User: The target is small ribosomal subunit protein bS20 from the Patescibacteria group: MPIKPAAFKALRQTKKRTARNTKIRSDLEALVRRVRKTAGSDAAKAADWFRQTVKAIDRAVQRGVLKKNTAARTKSRLAKLIKSAAKR

The starting antibody Fv, numbered sequentially along each chain, is: VH: QVQLVQSGAEVKKPGASVKVSCKASGYTFTNYYMNWVRQAPRQGLEWMGMIRPGDGNTRYAQKFKDRVTMTRDTSTSTVYMELSSLRSEDTAVYYCARSDDDDDGIDGMDYWGQGTLVTVSS VL: DIVMTQTPLSLSVTPGQPASISCRSSESLLAPLNWIDLYWYLHKPGQPPQLLIYLAEIRASGVPDRFSGSGSGTDFTLKISRVEAEDVGVYYCMQAKQLPATFGGGTKVEIK

A model of the two together, with the target as the first chain:
Amino acid sequence: MPIKPAAFKALRQTKKRTARNTKIRSDLEALVRRVRKTAGSDAAKAADWFRQTVKAIDRAVQRGVLKKNTAARTKSRLAKLIKSAAKR
Amino acid sequence: QVQLVQSGAEVKKPGASVKVSCKASGYTFTNYYMNWVRQAPRQGLEWMGMIRPGDGNTRYAQKFKDRVTMTRDTSTSTVYMELSSLRSEDTAVYYCARSDDDDDGIDGMDYWGQGTLVTVSS
Amino acid sequence: DIVMTQTPLSLSVTPGQPASISCRSSESLLAPLNWIDLYWYLHKPGQPPQLLIYLAEIRASGVPDRFSGSGSGTDFTLKISRVEAEDVGVYYCMQAKQLPATFGGGTKVEIK
Repeated sequence: MPIKPAAFKALRQTKKRTARNTKIRSDLEALVRRVRKTAGSDAAKAADWFRQTVKAIDRAVQRGVLKKNTAARTKSRLAKLIKSAAKR
Repeated sequence: QVQLVQSGAEVKKPGASVKVSCKASGYTFTNYYMNWVRQAPRQGLEWMGMIRPGDGNTRYAQKFKDRVTMTRDTSTSTVYMELSSLRSEDTAVYYCARSDDDDDGIDGMDYWGQGTLVTVSS
Repeated sequence: DIVMTQTPLSLSVTPGQPASISCRSSESLLAPLNWIDLYWYLHKPGQPPQLLIYLAEIRASGVPDRFSGSGSGTDFTLKISRVEAEDVGVYYCMQAKQLPATFGGGTKVEIK
């Protein structure tokens, strides 16, 4: 069945949103990994990366890229990791 | 200091019910799920379900859904697990264990009660 | 339900030697943002189970650094670099990606 002009535009816009969302998720994954890697070796850097990661998580929720519950779970896990490393 | 203290051992006949209590202390009771896990003799660990003490919401493993009821009393920081229509296969040690409050599922169970032996025999 | 399979069923280890326990899940345990909802417990005789490793690789508070967890997707490993007498007991993996949470069948670790 041939694609009408309006359907073709909608498909192209969906591909752009998918690429943007994939990058946002990839960037979040990198930030989360950065916090996890630094938590055991440099608590001050880990805390700074955690603050940046929280901001990125909040933006991703606002943009609809990340579900609220996933965001809350991630913030809690990162906070516990940093707290556990600081205790020794 | 987080502590979970369970009620004492029980001996029951088939067809009866048992209600085990788990009293929490040393943390904010409503901030964590309470899970119940059992271990039958010479068997592994089996998750039965959990309750969110803040609102009383429960999630049960399908295997137990028709026979288990979990409740809580926030004024005493106590969770209860009631298992009805007992069978000999329900003979086990029953543990309460807390996990972080997460809307999508559970986290690891970091503190456990001492266990309650329930023996079901004719 | 996600099935968790542990091997071996038992280990007999000379004190001071390493031990390795394998756990496999019937489905991927990878969660959003690359979390892995996999946990390790030690059940010593006469004690309740004890959390050793959470999120596949993070040691719980008070757990000695001779314990380490690793793995991805469906294949996970708990390693004890030097087994000590107090490490005797049954080790369980558990997934918490989907309810019901499910445990592996356990691996009994004994001293030779």

Model: Every structure and outcome here comes from comparing computed predictions, and none is measured.

User: What verdict do you give the first round, VL Trp35 to Phe?

Model: Unfavourable; predicted binding goes down. In CDR-L1, Trp35 rests against the target's Val32, Arg36, Thr74, Arg77 and Leu78 and hydrogen-bonds to Thr74. The variant has no reliable placement, but Phe is smaller and lacks the ring NH, which may account for the loss.

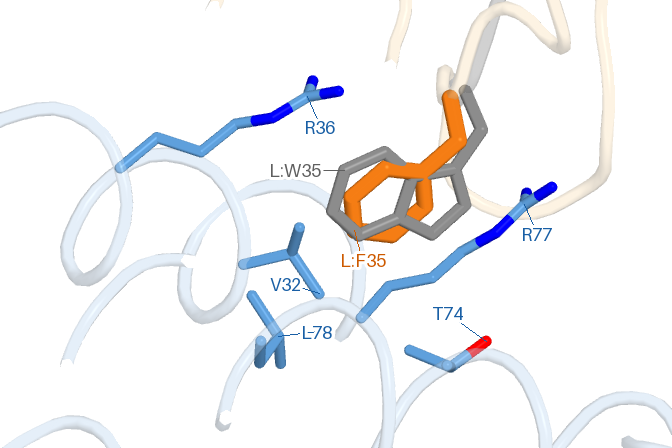
VL Trp35 to Phe, with the old side chain gray, the new one orange, and target Val32, Arg36, Thr74, Arg77 and Leu78 blue. Only one of the repeated predictions is pictured each time, with dashes for its possible hydrogen bonds; some don't hold up in repeat predictions, and the text doesn't count them.

User: Rank VL Asp37 to Asn against the current lead.

Model: The lead, still the starting design, is predicted to bind more strongly. Its CDR-L1 Asp37 forms salt bridges with target Arg73 and Arg77. Asn has a similar shape without the charge, so charge probably matters, though the variant's contacts are uncertain.

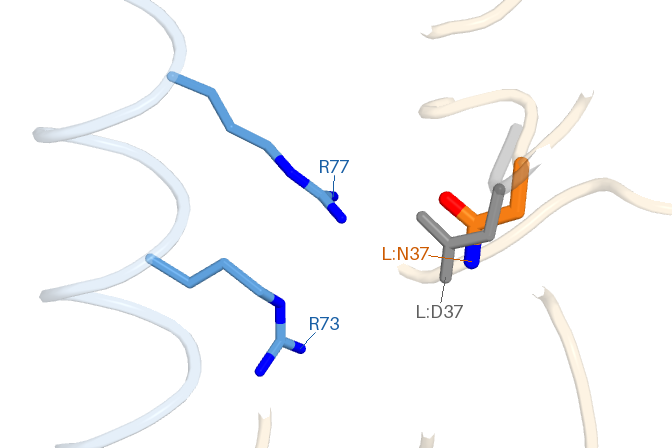
VL Asp37 to Asn beside target Arg73 and Arg77.

User: Rate VL Leu33 to Tyr.

Model: Harmful to predicted binding, most likely. Leu33 in CDR-L1 nestles against target Leu28, Leu66 and Thr74. A bulky ring with a polar tip may fit this largely hydrophobic patch poorly, but no dependable structure emerges to show it.

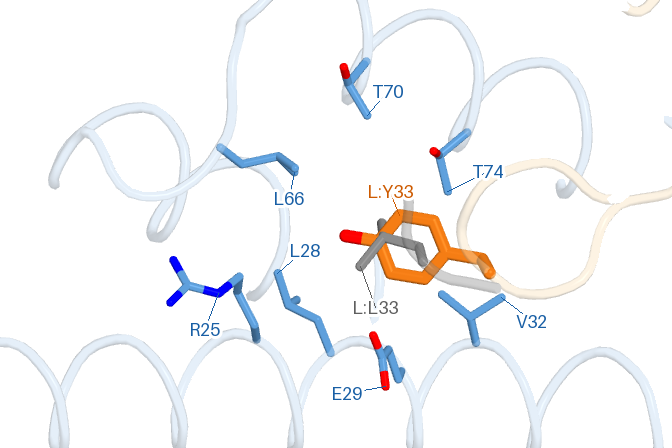
VL Leu33 to Tyr near target Leu28, Leu66 and Thr74.

User: What is the expected effect of VL Tyr54 to Phe?

Model: It is expected to diminish binding. This framework Tyr only grazes target Lys80, Leu81 and Ser84, and the edit removes just its hydroxyl. The variant's placement is uncertain, and the contacts don't explain the loss.

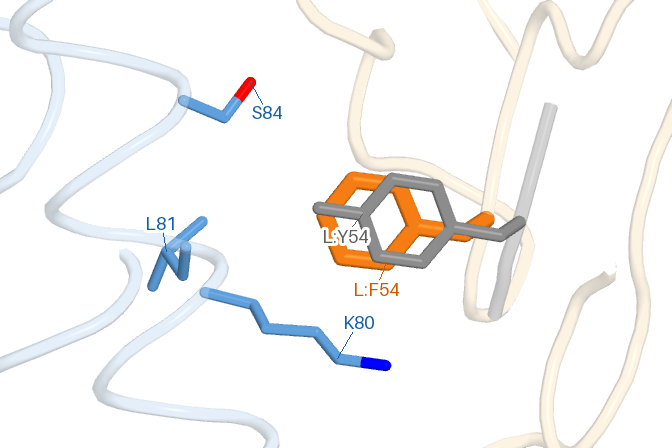
VL Tyr54 to Phe with target Lys80, Leu81 and Ser84.

User: Does VL Leu33 to Thr hurt or help?

Model: It hurts in the prediction. Thr is shorter and more polar than Leu, so it plausibly covers less of target Leu28, Leu66 and Thr74. Its own contacts cannot be assigned with confidence.

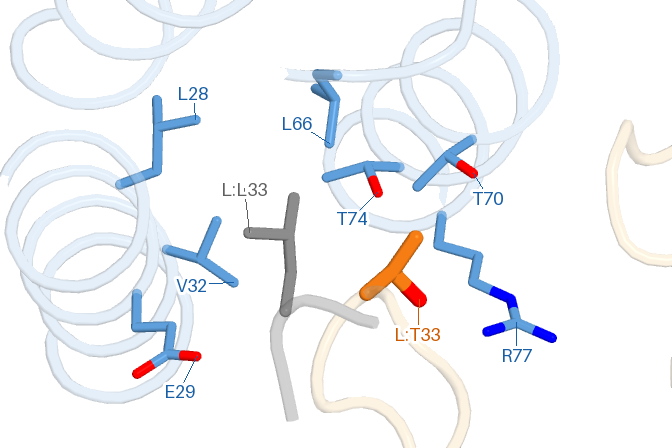
VL Leu33 to Thr, laid onto the earlier design's pose, near target Leu28, Leu66 and Thr74.

User: What is your verdict on VH Asp100 to Gln?

Model: Neutral; computed binding is about flat, and the lead stays. Asp100 in CDR-H3 hydrogen-bonds to target Ser76 and forms a salt bridge with Lys80. Gln keeps the hydrogen bond and gives up the bridge, suggesting that this bridge adds little in the present design.

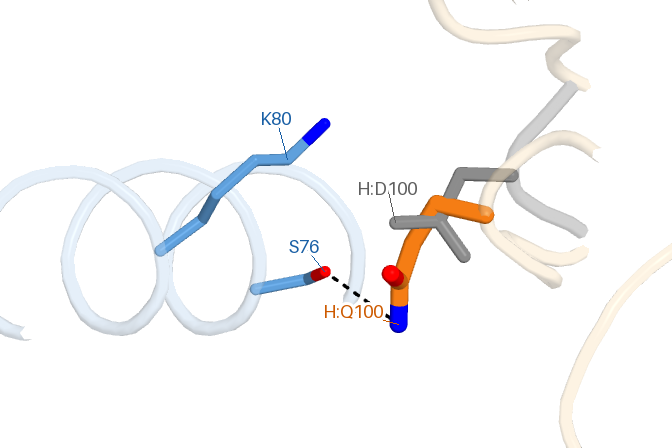
VH Asp100 to Gln beside target Ser76 and Lys80.

User: Which ranks higher, VL Leu33 to Phe or the current lead?

Model: The lead has the stronger modelled binding. Phe is hydrophobic like Leu, yet the variant finds no convincing pose. Taken with Tyr and Thr, this suggests that the patch at target Leu28, Leu66 and Thr74 selects for Leu's size and shape as well as its greasiness.

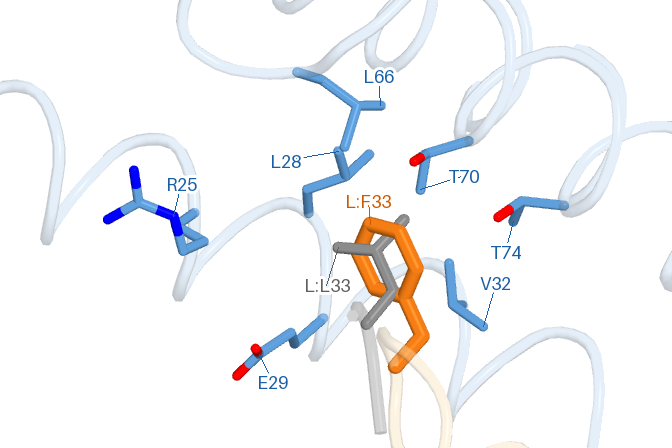
VL Leu33 to Phe near target Leu28, Leu66 and Thr74.

User: How do you rate VL Glu57 to Tyr?

Model: Most likely harmful, by the prediction. Glu57 in CDR-L2 makes a salt bridge with target Arg36. Where Tyr would sit is unclear, but a neutral ring cannot replace that charge pairing, which may be the cost.

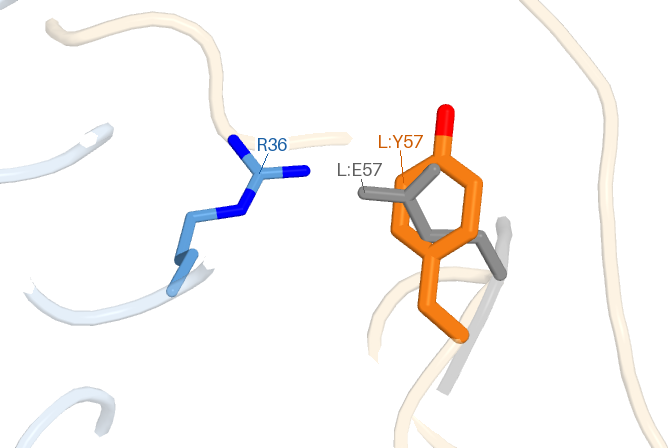
VL Glu57 to Tyr beside target Arg36.

User: What effect should I expect from VL Asp37 to Gln?

Model: Expect weaker binding. Like Asn, Gln offers a neutral amide where Asp pairs with target Arg73 and Arg77. There is no trustworthy pose to inspect, but extra length apparently does not make up for the missing charge.

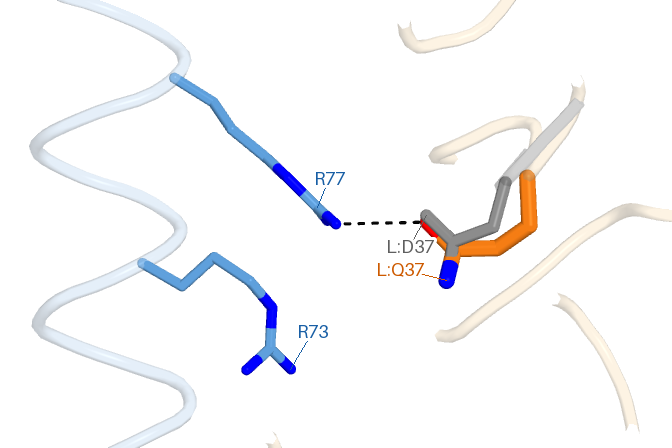
VL Asp37 to Gln with target Arg73 and Arg77.

User: Say whether VL Trp35 to Met hurts or helps.

Model: It hurts predicted binding. Trp spans target Val32 and Arg36 on one helical stretch and Thr74, Arg77 and Leu78 on another. A slim, flexible Met probably cannot stand in for that broad ring, although its contacts remain unresolved.

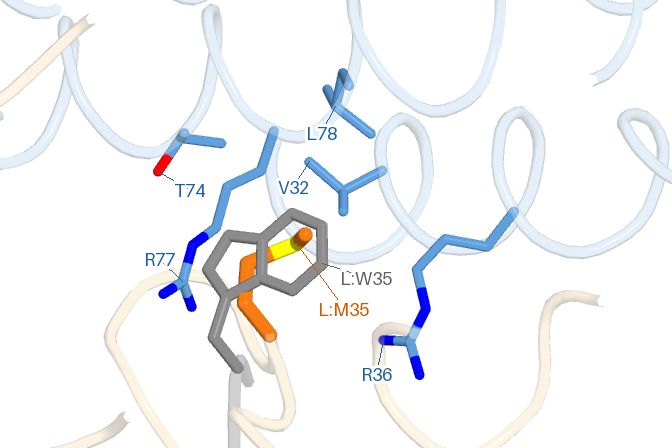
VL Trp35 to Met among target Val32, Arg36, Thr74, Arg77 and Leu78.

User: What verdict does VH Asp102 to Ser get?

Model: Favourable; predicted binding goes up sharply, and this becomes the current lead. Asp102 in CDR-H3 lies against target Arg73 and forms a salt bridge with it. Ser stays against Arg73 and makes a hydrogen bond instead. That swap alone doesn't explain so large a gain. One possibility is that removing a charge eases repulsion within this Asp-rich loop.

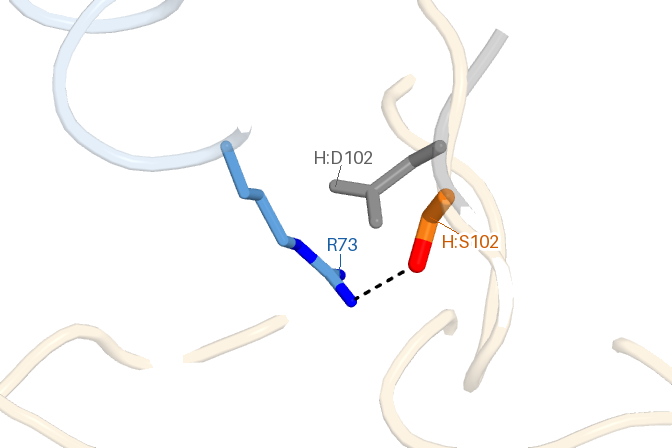
VH Asp102 to Ser beside target Arg73.

User: Rank VH Asp103 to His against the current lead.

Model: The variant appears stronger in the prediction, so His103 is carried forward with Ser102. Asp103 in CDR-H3 touches and hydrogen-bonds to target Asn69, whereas His does both with Arg73. VH Ser102 also gains a hydrogen bond to target Ser76. The ring's packing surface and a further drop in the loop's negative charge may both contribute.

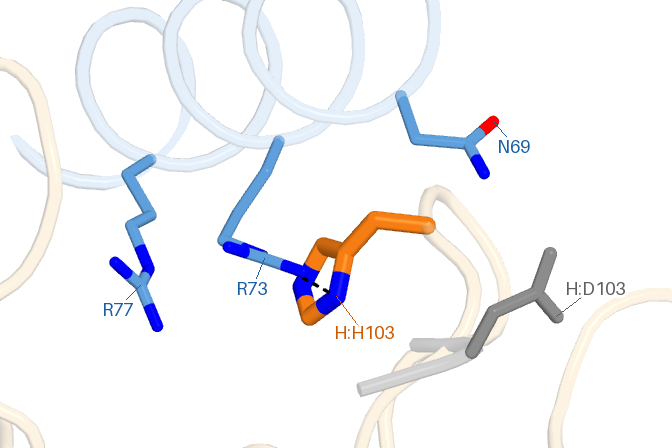
VH Asp103 to His, with the old binder laid onto the new pose, near target Asn69, Arg73 and Arg77.

User: Rate VL Trp35 to Tyr.

Model: Most likely very harmful, with predicted binding far below the lead's. The variant cannot be placed reliably. Although Tyr is aromatic and can donate a hydrogen bond, its geometry presumably fails to combine Trp's broad packing with the bond to target Thr74.

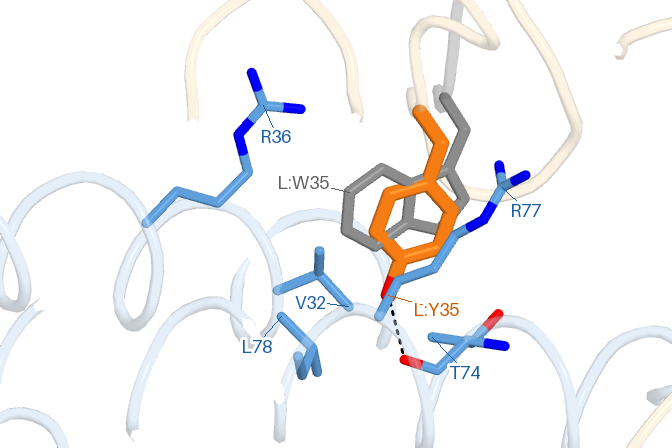
VL Trp35 to Tyr among target Val32, Arg36, Thr74, Arg77 and Leu78.

User: What is the expected effect of VL Pro32 to Gln?

Model: It is expected to reduce binding. Gln keeps Pro's contact with target Thr70 and adds a hydrogen bond to it. However, the hydrogen bonds from VL Trp35 to target Thr74 and from VH Ser102 to target Ser76 disappear, and VH His103 shifts its packing from target Arg73 to Asn69. Pro's rigidity may hold CDR-L1 in a shape that suits the wider interface.

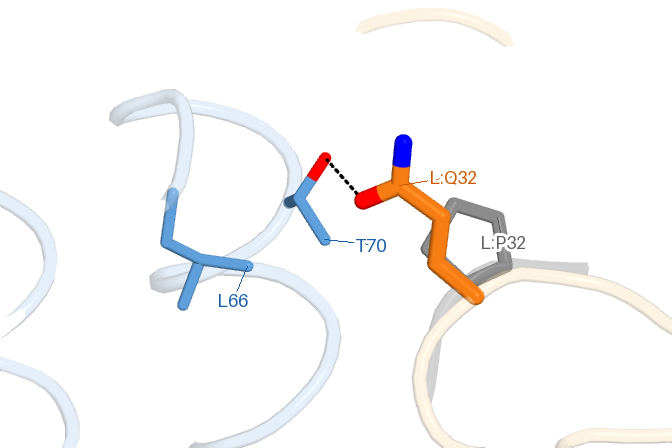
VL Pro32 to Gln beside target Leu66 and Thr70.

User: On the current lead, does VL Trp35 to Phe hurt or help?

Model: It hurts modelled binding greatly. Phe still meets target Val32, Arg36, Thr74 and Leu78, but loses Trp's contact with Arg77 and hydrogen bond to Thr74. The salt bridge from VH Asp107 to target Arg77 also goes, so the larger ring may help position that arginine.

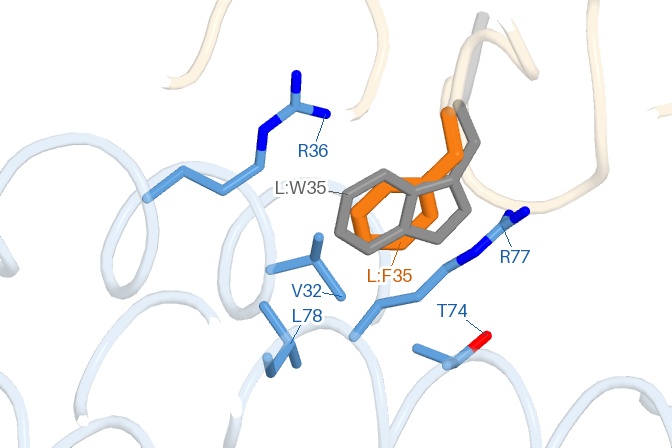
VL Trp35 to Phe with target Val32, Arg36, Thr74, Arg77 and Leu78.

User: What is the verdict on VL Asp37 to Ala?

Model: Unfavourable; predicted binding falls steeply. In the current lead, Asp37 pairs with target Arg77, while Ala makes no lasting contact with the target. VH Ser102 loses its hydrogen bond to target Ser76, and VH His103 leans on target Asn69 instead of Arg73. As with Asn and Gln, the missing carboxylate is the likely cause.

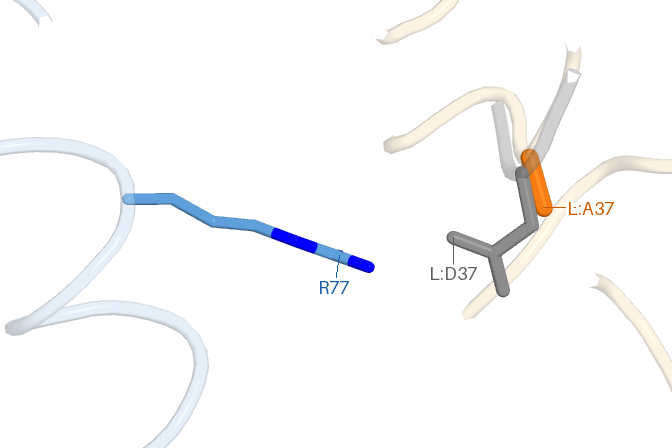
VL Asp37 to Ala beside target Arg77.

User: How does VH Asp100 to Glu rank against the current lead?

Model: The variant is predicted to bind more strongly and becomes the lead. Going into this round, Asp100 only hydrogen-bonds to target Ser76. Glu instead lies along Lys80 and forms a salt bridge with it. VH Ser102 trades its bond to target Ser76 for a backbone hydrogen bond to Arg73, and VH His103 adds contact with target Asn69. Since the similarly long Gln is neutral on the starting design, reach and charge may be needed together.

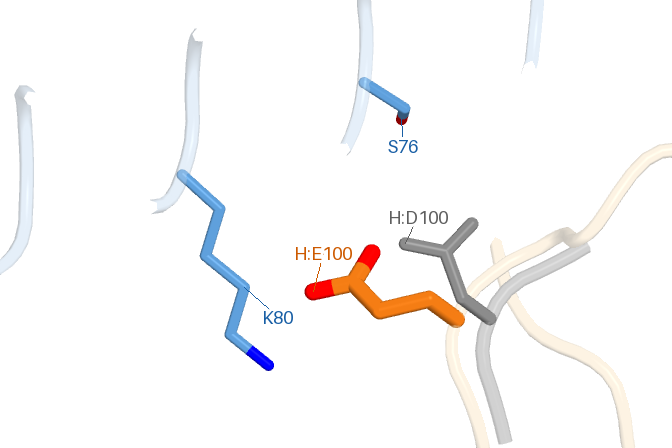
VH Asp100 to Glu beside target Ser76 and Lys80.

User: Rate VL Trp35 to Gln.

Model: Very harmful to predicted binding, most likely. Gln hydrogen-bonds to target Thr74 and Arg77 but supplies none of Trp's packing, and VL Glu57 loses its salt bridge to target Arg36. VL Tyr39 gains a hydrogen bond to target Arg77. At target Arg73, VH Ser102 swaps its backbone bond for packing, and VH His103 no longer packs there. Polar contacts seem a poor substitute for the buried ring.

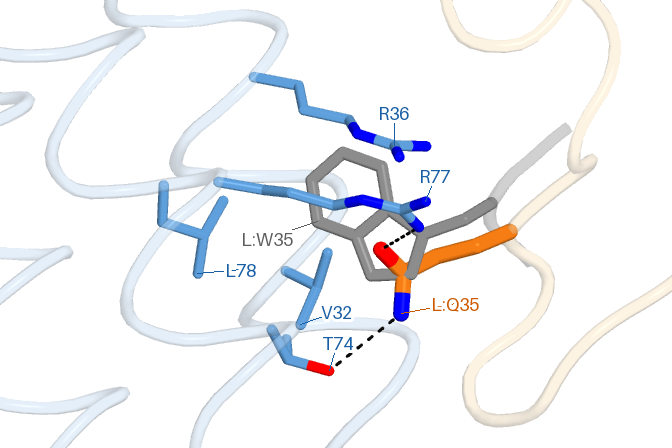
VL Trp35 to Gln among target Val32, Arg36, Thr74, Arg77 and Leu78.

User: Which design is best overall?

Model: The one carrying VH Asp100 to Glu, Asp102 to Ser and Asp103 to His, with VL unchanged. Its predicted binding is far better than the start's, and its interface is modelled with confidence: VH: QVQLVQSGAEVKKPGASVKVSCKASGYTFTNYYMNWVRQAPRQGLEWMGMIRPGDGNTRYAQKFKDRVTMTRDTSTSTVYMELSSLRSEDTAVYYCARSEDSHDGIDGMDYWGQGTLVTVSS VL: DIVMTQTPLSLSVTPGQPASISCRSSESLLAPLNWIDLYWYLHKPGQPPQLLIYLAEIRASGVPDRFSGSGSGTDFTLKISRVEAEDVGVYYCMQAKQLPATFGGGTKVEIK

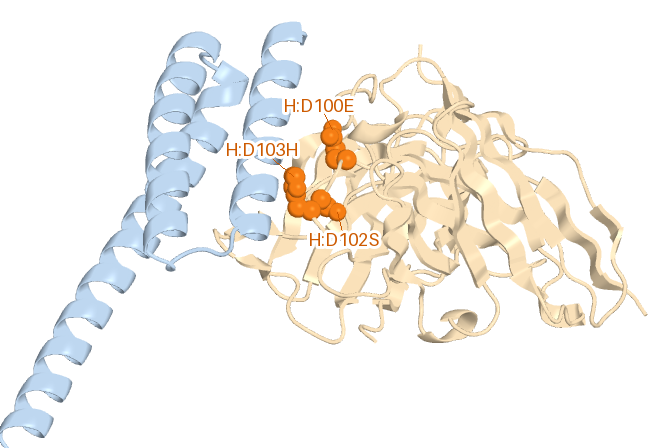
The whole final complex, with the target pale blue, the binder pale orange and the side chains that differ from the start as orange spheres.

User: What does this target want from a binder?

Model: The predictions favour close hydrophobic packing on its helices, with acids placed to meet its basic residues. In VL, that means Trp35 across target Val32, Arg36, Thr74, Arg77 and Leu78, Leu33 against target Leu28, Leu66 and Thr74, and a rigid Pro32 at target Thr70. VL Asp37 and Glu57 supply carboxylates for target Arg77 and Arg36, respectively.

In VH, they favour a long acid at 100 to reach target Lys80, a small polar Ser at 102 by target Arg73, and a His ring at 103 against target Asn69, Ala72 and Arg73.

They argue against replacing VL Trp35 even with another aromatic, putting a ring or a short polar residue at VL 33, neutralising VL 37 or 57, exchanging VL Pro32 for Gln, or removing the hydroxyl of VL Tyr54. Basic as this target is, acids pay only in particular places, and the predictions favour avoiding Asp at VH 102 and 103.